Side-chain chemistry of a minibinder against a DUF1801 domain-containing protein

A surface that mixes greasy and charged groups poses a double problem: a binder has to cover the hydrocarbon without stranding the charges away from water. The site on this DUF1801 domain-containing protein, from an unclassified Ideonella, was such a surface. A helix presented small, aromatic and charged residues side by side, while neighboring strands and loops offered backbone groups for hydrogen bonding.

Target sequence: MRAGTRSKALVGAWLDFQPPAQREVAQALRAAVREVEPELGEAIRWGQLVFLWGGSPLLAIAPHRGHVNLQVFNGHQLSAGLLPPDPSGRPGPRSLRCRLQQPVDTPHVRDIVRASVARARETGLGRPAAPAEGQATPGTGPAIDAGAADGPDDSA

Starting binder, 63 residues: DDEHRLLILPDLNRAEMVRRMRAHLRIELGIPPGDEAANEAPALKALVREVSREFWQQFKENQ

A model of the two together, with the target as the first chain:
Amino acid sequence: MRAGTRSKALVGAWLDFQPPAQREVAQALRAAVREVEPELGEAIRWGQLVFLWGGSPLLAIAPHRGHVNLQVFNGHQLSAGLLPPDPSGRPGPRSLRCRLQQPVDTPHVRDIVRASVARARETGLGRPAAPAEGQATPGTGPAIDAGAADGPDDSA
Amino acid sequence: DDEHRLLILPDLNRAEMVRRMRAHLRIELGIPPGDEAANEAPALKALVREVSREFWQQFKENQ
Repeated sequence: MRAGTRSKALVGAWLDFQPPAQREVAQALRAAVREVEPELGEAIRWGQLVFLWGGSPLLAIAPHRGHVNLQVFNGHQLSAGLLPPDPSGRPGPRSLRCRLQQPVDTPHVRDIVRASVARARETGLGRPAAPAEGQATPGTGPAIDAGAADGPDDSA
Repeated sequence: DDEHRLLILPDLNRAEMVRRMRAHLRIELGIPPGDEAANEAPALKALVREVSREFWQQFKENQ
């Protein structure tokens, strides 16, 4: 089997099953992520398209009823202003909230991805480190939507 | 806002998921659209079953 065939089929199916509006945003986010760092692994975990750095989750695309989030698992380590702050101030993931039926702000997404990868490279360079805290037991994912911006159409 | 915390998990019928997974695997393997006999190949059937089981497990484990 060619390298990447299995993951490409999984991602293709995942996108195919999304509602059309969420699929369009997810595809635009995925394209922006891959443009910046084409070497990130892709997997389907927790119902999300997860991008892997050294086997550990770094970013994820998480569709919701009224929007699509780009989850950034090392989001607390990024410069202020790239992502909305977590109101609780806790360490952990941050999210970029993308409204449906609107163009994705691709330059902003690229800035976030670039910063996230740079921080991951700084903390993991030259080490076969244990997976980051974002890698959970099977079936259990990291906090979804921690630090995500509010939206009028979000569900509880 | 109730959508803030909810993910959209695909509304999956398992049989339909398997059929669609086969279609994606055929594309990635370069199997021509008209080659229906390829569906009967034991290697493709096994691969479809394995990948579909992996995919389905991700949704069940994230209920």

All structures here, and every gain, loss or tie in binding, were computed rather than measured. Each candidate was made from, and compared with, the best design up to that point, called the template.

1. The mutation aspartate 2 to leucine altered a binder loop residue that only grazed target Arg65. With it applied, predicted binding stayed flat. Leu2 found no lasting partner, which suggested that the added hydrocarbon had nothing to cover. The starting design remained the template.

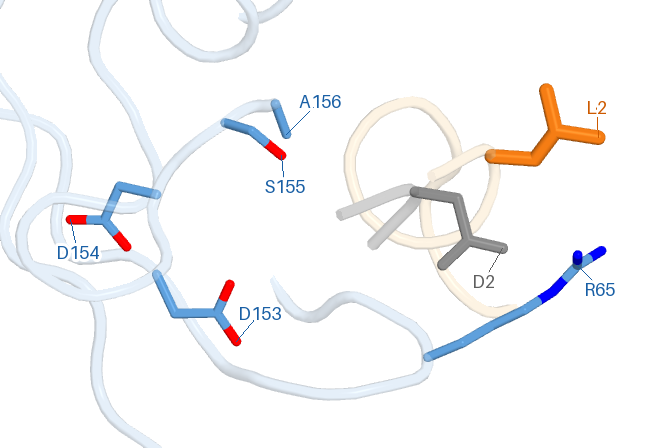
Aspartate 2 to leucine, with the old side chain in gray, the new one in orange, and target residues including Arg65 and Asp154 in blue. Only one of the repeated predictions is pictured each time, with dashes for its possible hydrogen bonds; a bond that most other predictions lack is treated as absent in the text.

2. Aspartate 1 to serine was paired with valine 51 to leucine. Binder Asp1 had no stable contact, while Val51, in helix 3, rested against target Arg6 and Leu10. This candidate was predicted to be a weaker binder than the template and was dropped. It could not be placed reliably on the target. Crowding by the longer leucine was plausible, but neither mutation was tested alone.

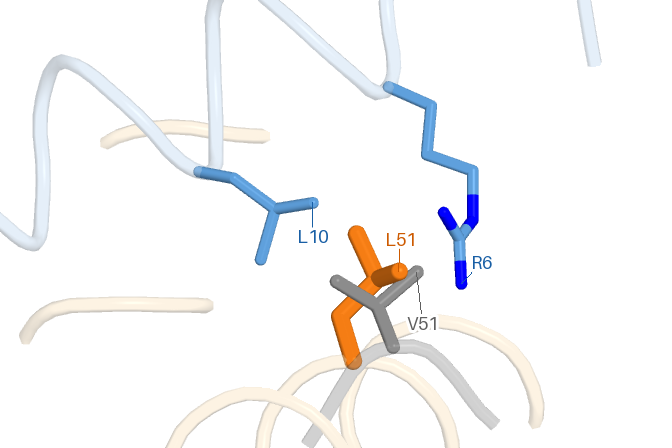
Valine 51 to leucine, beside target Arg6 and Leu10.

3. Histidine 24 to asparagine changed a helix 1 residue that lay over target Ala9, Gly12 and Ala13 and hydrogen-bonded to the Gly12 backbone. When it was made, modeled binding went down, and the template was kept. The new arrangement was uncertain, but asparagine was perhaps too short to reach the backbone and cover these small residues.

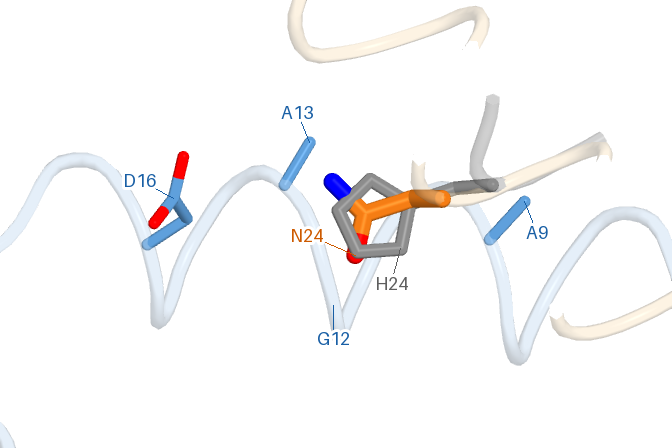
Histidine 24 to asparagine, with target Ala9, Gly12, Ala13 and Asp16.

4. Histidine 24 to methionine replaced the same ring, and its bond to target Gly12, with a flexible nonpolar chain. When this was modeled, the complex was greatly destabilized, so His24 stayed. No dependable structure emerged. Methionine's side chain cannot donate a hydrogen bond, which may explain why it cost more than asparagine.

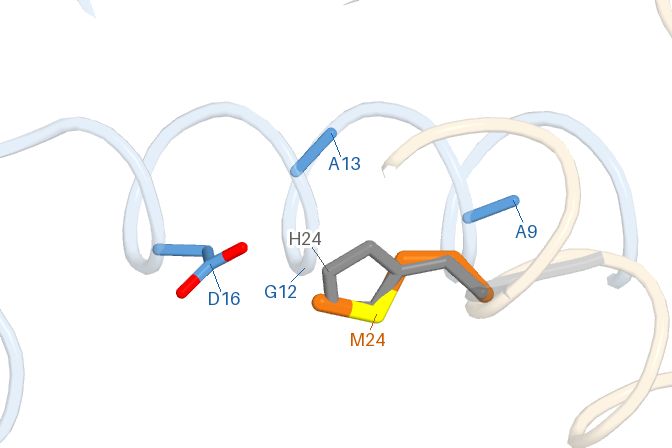
Histidine 24 to methionine, overlaid on the template's pose near target Ala9, Gly12, Ala13 and Asp16.

5. Leucine 7 to serine shortened a binder loop residue that leaned on target His64. Predicted affinity came out about level, and the template stood. Ser7 only brushed target Pro63, and binder Pro10 left target Phe17, so the lost contacts apparently contributed little in this template.

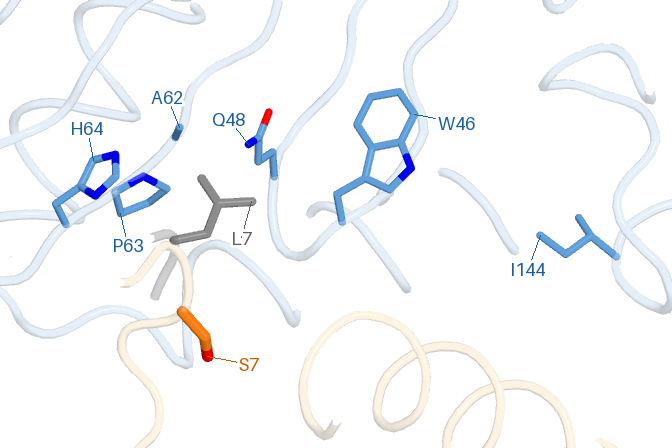
Leucine 7 to serine, with target residues including Ala62, Pro63 and His64.

6. Leucine 47 to valine trimmed a helix 3 side chain that touched target Met1. Once it was applied, expected binding fell, and Leu47 was retained. The candidate's position on the target was unresolved. Valine's shorter reach and poorer fit to helical geometry were both possible causes.

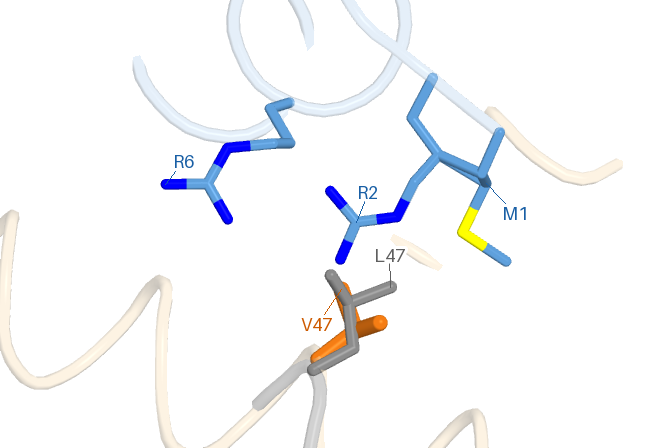
Leucine 47 to valine, near target Met1, Arg2 and Arg6.

7. Aspartate 2 to glutamate was combined with histidine 24 to asparagine. Binder Asp2 had skimmed target Arg65, and His24 had covered target Ala9, Gly12 and Ala13. The candidate was computed to be a weaker binder than the template and was set aside, with no trustworthy structure. Asn24 alone had produced a similar loss and probably accounted for this one.

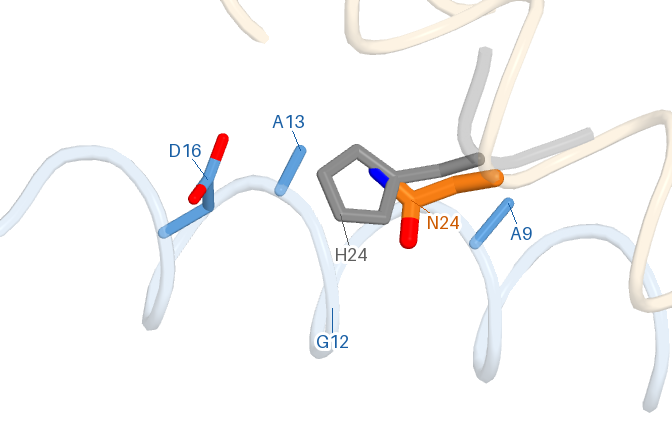
Histidine 24 to asparagine in the double mutant, with target Ala9, Gly12, Ala13 and Asp16.

8. Histidine 4 to arginine changed a binder loop residue that hydrogen-bonded to target Arg97. When it was made, predicted binding stayed put, as did the template. Arg4 formed a backbone hydrogen bond with target His64 but brought a like charge near Arg97. Binder Pro10 left target Phe17, and binder His24 lost its bond to target Gly12. These contacts did not readily explain a tie, and they cautioned against crediting His24's value to that bond alone.

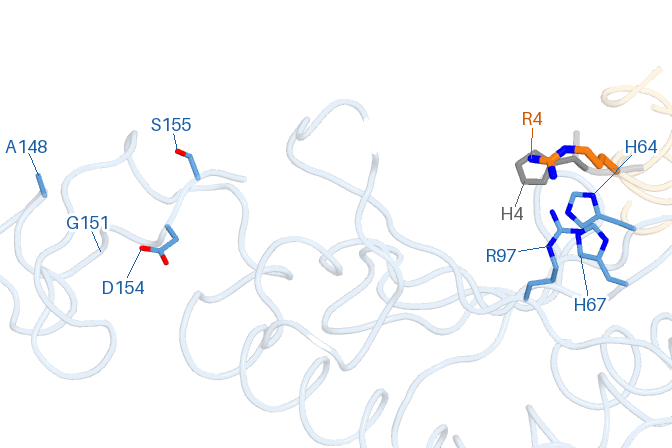
Histidine 4 to arginine, with target residues including His64, His67 and Arg97.

9. Leucine 7 to isoleucine moved the branch point of the side chain lying against target His64. In the model, the stability of the complex was essentially unaffected, and Leu7 was kept. Ile7 touched target Pro19, Gln22, Pro63, His64 and Arg65, and its backbone hydrogen-bonded to that of Pro63. A wider footprint thus brought no evident benefit.

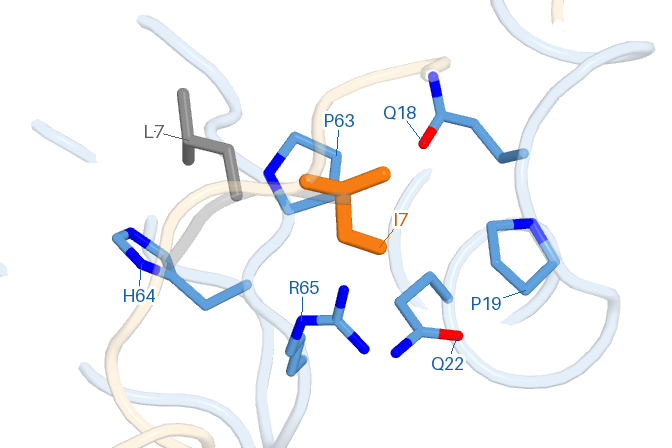
Leucine 7 to isoleucine, with the old binder overlaid on the new pose near target Pro19, Gln22, Pro63 and His64.

10. Glutamate 16 to asparagine removed a charge from a helix 1 position with no persistent target contact. Predicted affinity rose sharply, and this candidate became the template. The binder shifted: its Asn16 and Asp11 met target Phe17 in place of its Pro10 and Met17, and its Glu54 reached target Leu10. A neutral amide is cheaper to take out of water than a carboxylate, which may have let this region settle against the aromatic ring.

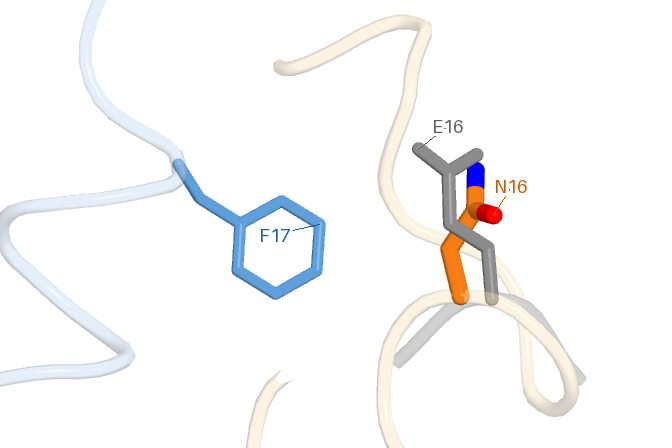
Glutamate 16 to asparagine, beside target Phe17.

11. Leucine 12 to arginine put a charge on a binder loop residue that sat against target Phe17. With it applied, computed binding dropped steeply, so Leu12 stayed. Arg12 held no stable contact, and binder Asp11 and Asn16 also left Phe17. Binder Met17 returned to the ring and Leu6 met target His64, but these gains apparently could not replace the nonpolar cover that leucine had provided.

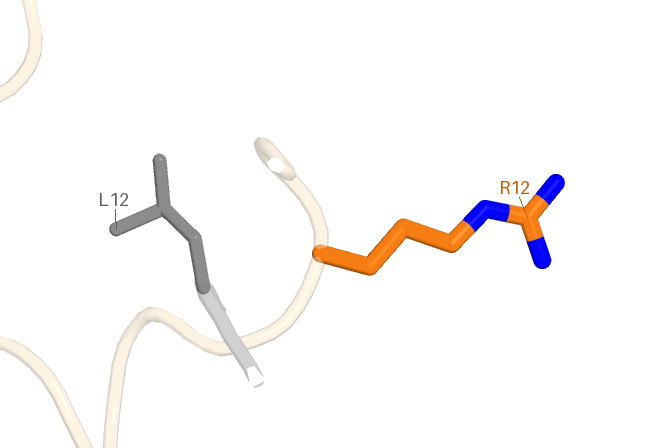
Leucine 12 to arginine, with the old binder overlaid on the new pose and no target residue close enough to draw.

12. Phenylalanine 59 to arginine replaced a helix 3 ring that contacted target Trp14 and Gly47. This candidate was predicted to be a far weaker binder than the template and was rejected. Its placement was uncertain, but the likely penalty was exchanging aromatic packing for a charge that prefers water.

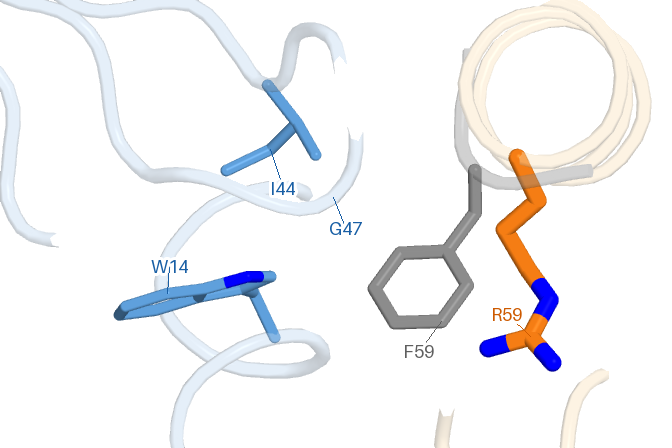
Phenylalanine 59 to arginine, overlaid on the template's pose near target Trp14, Ile44 and Gly47.

13. Leucine 9 to proline came with arginine 20 to lysine. Binder Leu9, in a loop, touched target Phe17 and Gln18, while Arg20, in helix 1, touched Phe17 and formed a salt bridge with target Asp16. When both were made, modeled binding went up greatly, and both entered the template. Pro9 and Lys20 lay against Phe17, with Lys20 also contacting Asp16. Binder Met17 regained Phe17, binder His24 hydrogen-bonded to Asp16, and the backbones of binder Leu7 and target Pro63 paired. Proline may have stiffened the loop, and lysine may have eased packing, but their contributions could not be separated.

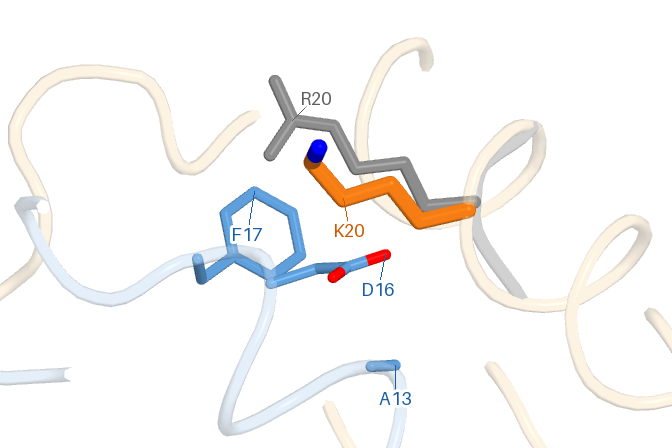
Arginine 20 to lysine, with the old binder overlaid on the new pose near target Ala13, Asp16 and Phe17.

14. Leucine 44 to phenylalanine enlarged a helix 3 residue that had no regular target partner. When it was modeled, the complex was about as stable as before, and the template was unchanged. Phe44 also made no lasting contact, presumably lying too far from the interface.

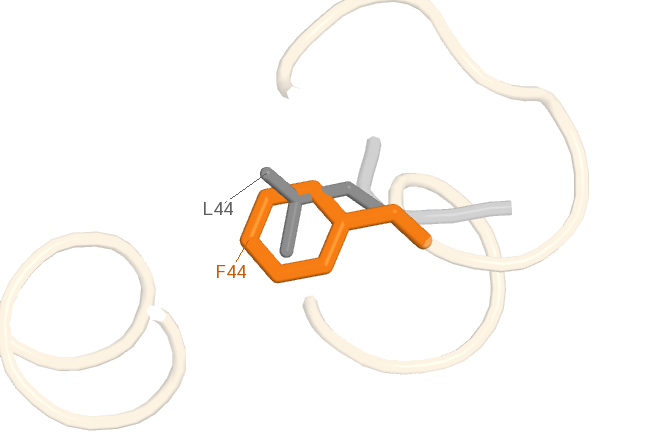
Leucine 44 to phenylalanine, with no target residue near enough to show.

15. Glutamine 63 to phenylalanine changed the binder's last residue, which had no settled contact with the target. Predicted affinity was flat, and the mutation was not kept. The ring found no steady partner either, perhaps because a chain end moves freely.

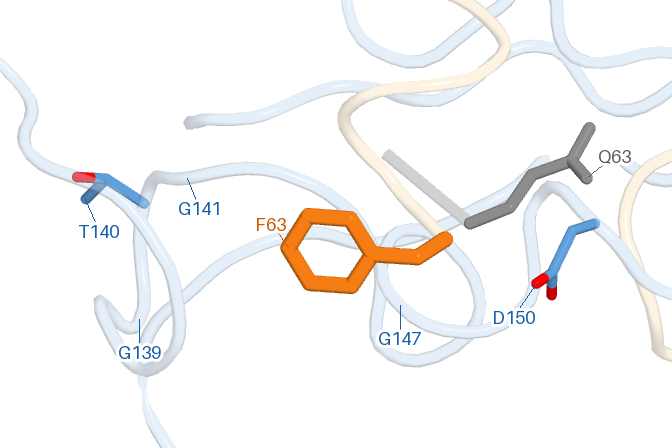
Glutamine 63 to phenylalanine, with target residues including Thr140, Gly147 and Asp150.

16. Phenylalanine 55 to leucine reduced a helix 3 side chain nestled among target Leu10, Ala13, Trp14 and Phe17. With it applied, predicted binding went up, giving a new template. Leu55 kept those neighbors while the binder shifted. Binder Glu54 regained target Leu10, binder Phe59 traded target Gly47 for Phe17, and binder Glu50 eased off target Arg6. Binder Gln58 now bonded to the Gly47 backbone through its side chain instead of its own backbone. The smaller hydrophobic residue probably let the helix seat more comfortably.

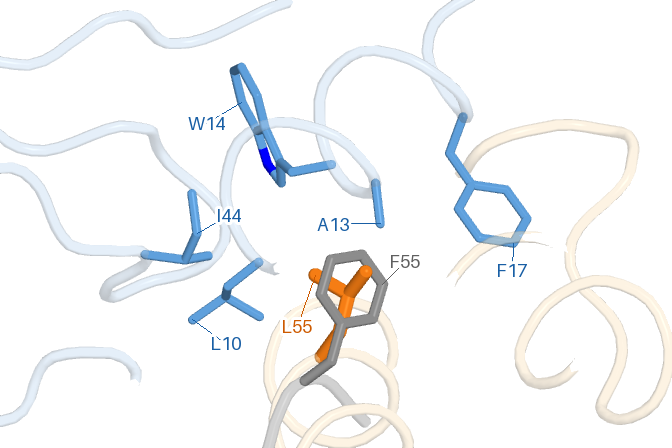
Phenylalanine 55 to leucine, among target Leu10, Ala13, Trp14, Phe17 and Ile44.

17. Leucine 7 to methionine accompanied glutamate 50 to aspartate. Binder Leu7 by now touched target Pro19, Gln22 and His64 and paired with the Pro63 backbone, whereas binder Glu50 scarcely reached target Arg6 and Asp154. The candidate was little different from the template in expected binding and was not adopted. Met7 kept leucine's contacts and added packing against target Pro63 and Arg65, and Asp50 still grazed Arg6. Both mutations seemed to preserve the relevant chemistry.

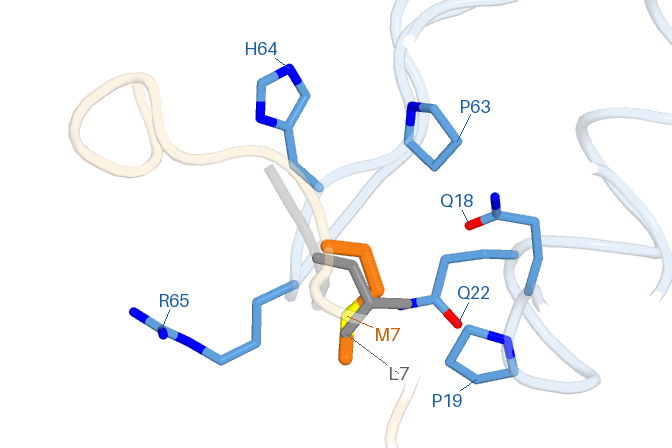
Leucine 7 to methionine, with target residues including Pro19, Gln22, Pro63, His64 and Arg65.

18. Aspartate 11 to alanine cut back a binder loop residue adjoining target Phe17. When it was made, computed binding held steady, and the template stood. The binder shifted and Ala11 only skimmed the ring, suggesting that this particular contact was dispensable.

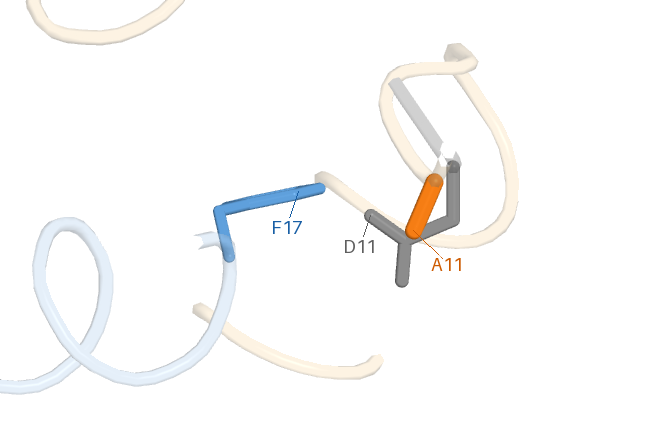
Aspartate 11 to alanine, with the old binder overlaid on the new pose beside target Phe17.

19. Proline 9 to methionine was joined by glutamate 28 to tyrosine. Binder Pro9 touched target Phe17, and Glu28, in helix 1, lay along target Thr5, Lys8 and Ala9. When the pair was modeled, the complex was severely destabilized, and neither mutation was kept. No reliable arrangement was found. A loosened loop, a bulky ring replacing an acid near Lys8, or both could have been responsible.

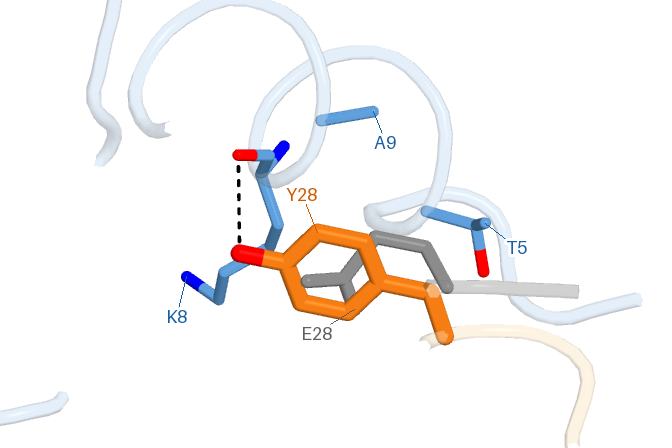
Glutamate 28 to tyrosine, beside target Thr5, Lys8 and Ala9.

The best design overall was candidate 16, which carried leucine 9 to proline, glutamate 16 to asparagine, arginine 20 to lysine and phenylalanine 55 to leucine. It was predicted to bind far better than the starting design, and its interface was modeled with confidence.

Final sequence: DDEHRLLIPPDLNRANMVRKMRAHLRIELGIPPGDEAANEAPALKALVREVSRELWQQFKENQ

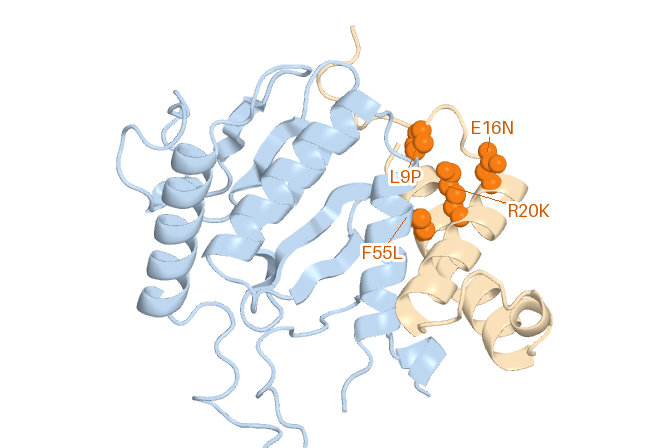
The whole final complex, with the target in pale blue, the binder in pale orange, and side chains that differ from the start as orange spheres.

The predictions favored a binder that enclosed target Phe17 and covered the adjoining Leu10, Ala13 and Trp14. On the binder, that meant nonpolar Leu12 and Phe59, neutral asparagine over glutamate at 16, and leucine over phenylalanine at 55. Pro9 and Lys20 were favored as a pair, with Lys20 forming a salt bridge to target Asp16 in the final model. Over the small target residues Ala9, Gly12 and Ala13, the flat, hydrogen-bonding ring of binder His24 fared better than either replacement.

The predictions disfavored arginine at binder positions 12 and 59 and valine at 47. They also supported keeping binder Val51 and Glu28, though only through double mutants. The substitutions tried singly at binder positions 2, 4, 7, 11, 44 and 63 made little difference, even when contacts multiplied. What this target rewarded in the models was well-sized, mostly uncharged packing around its aromatic residues, with polar groups placed to meet the nearby charges and backbone.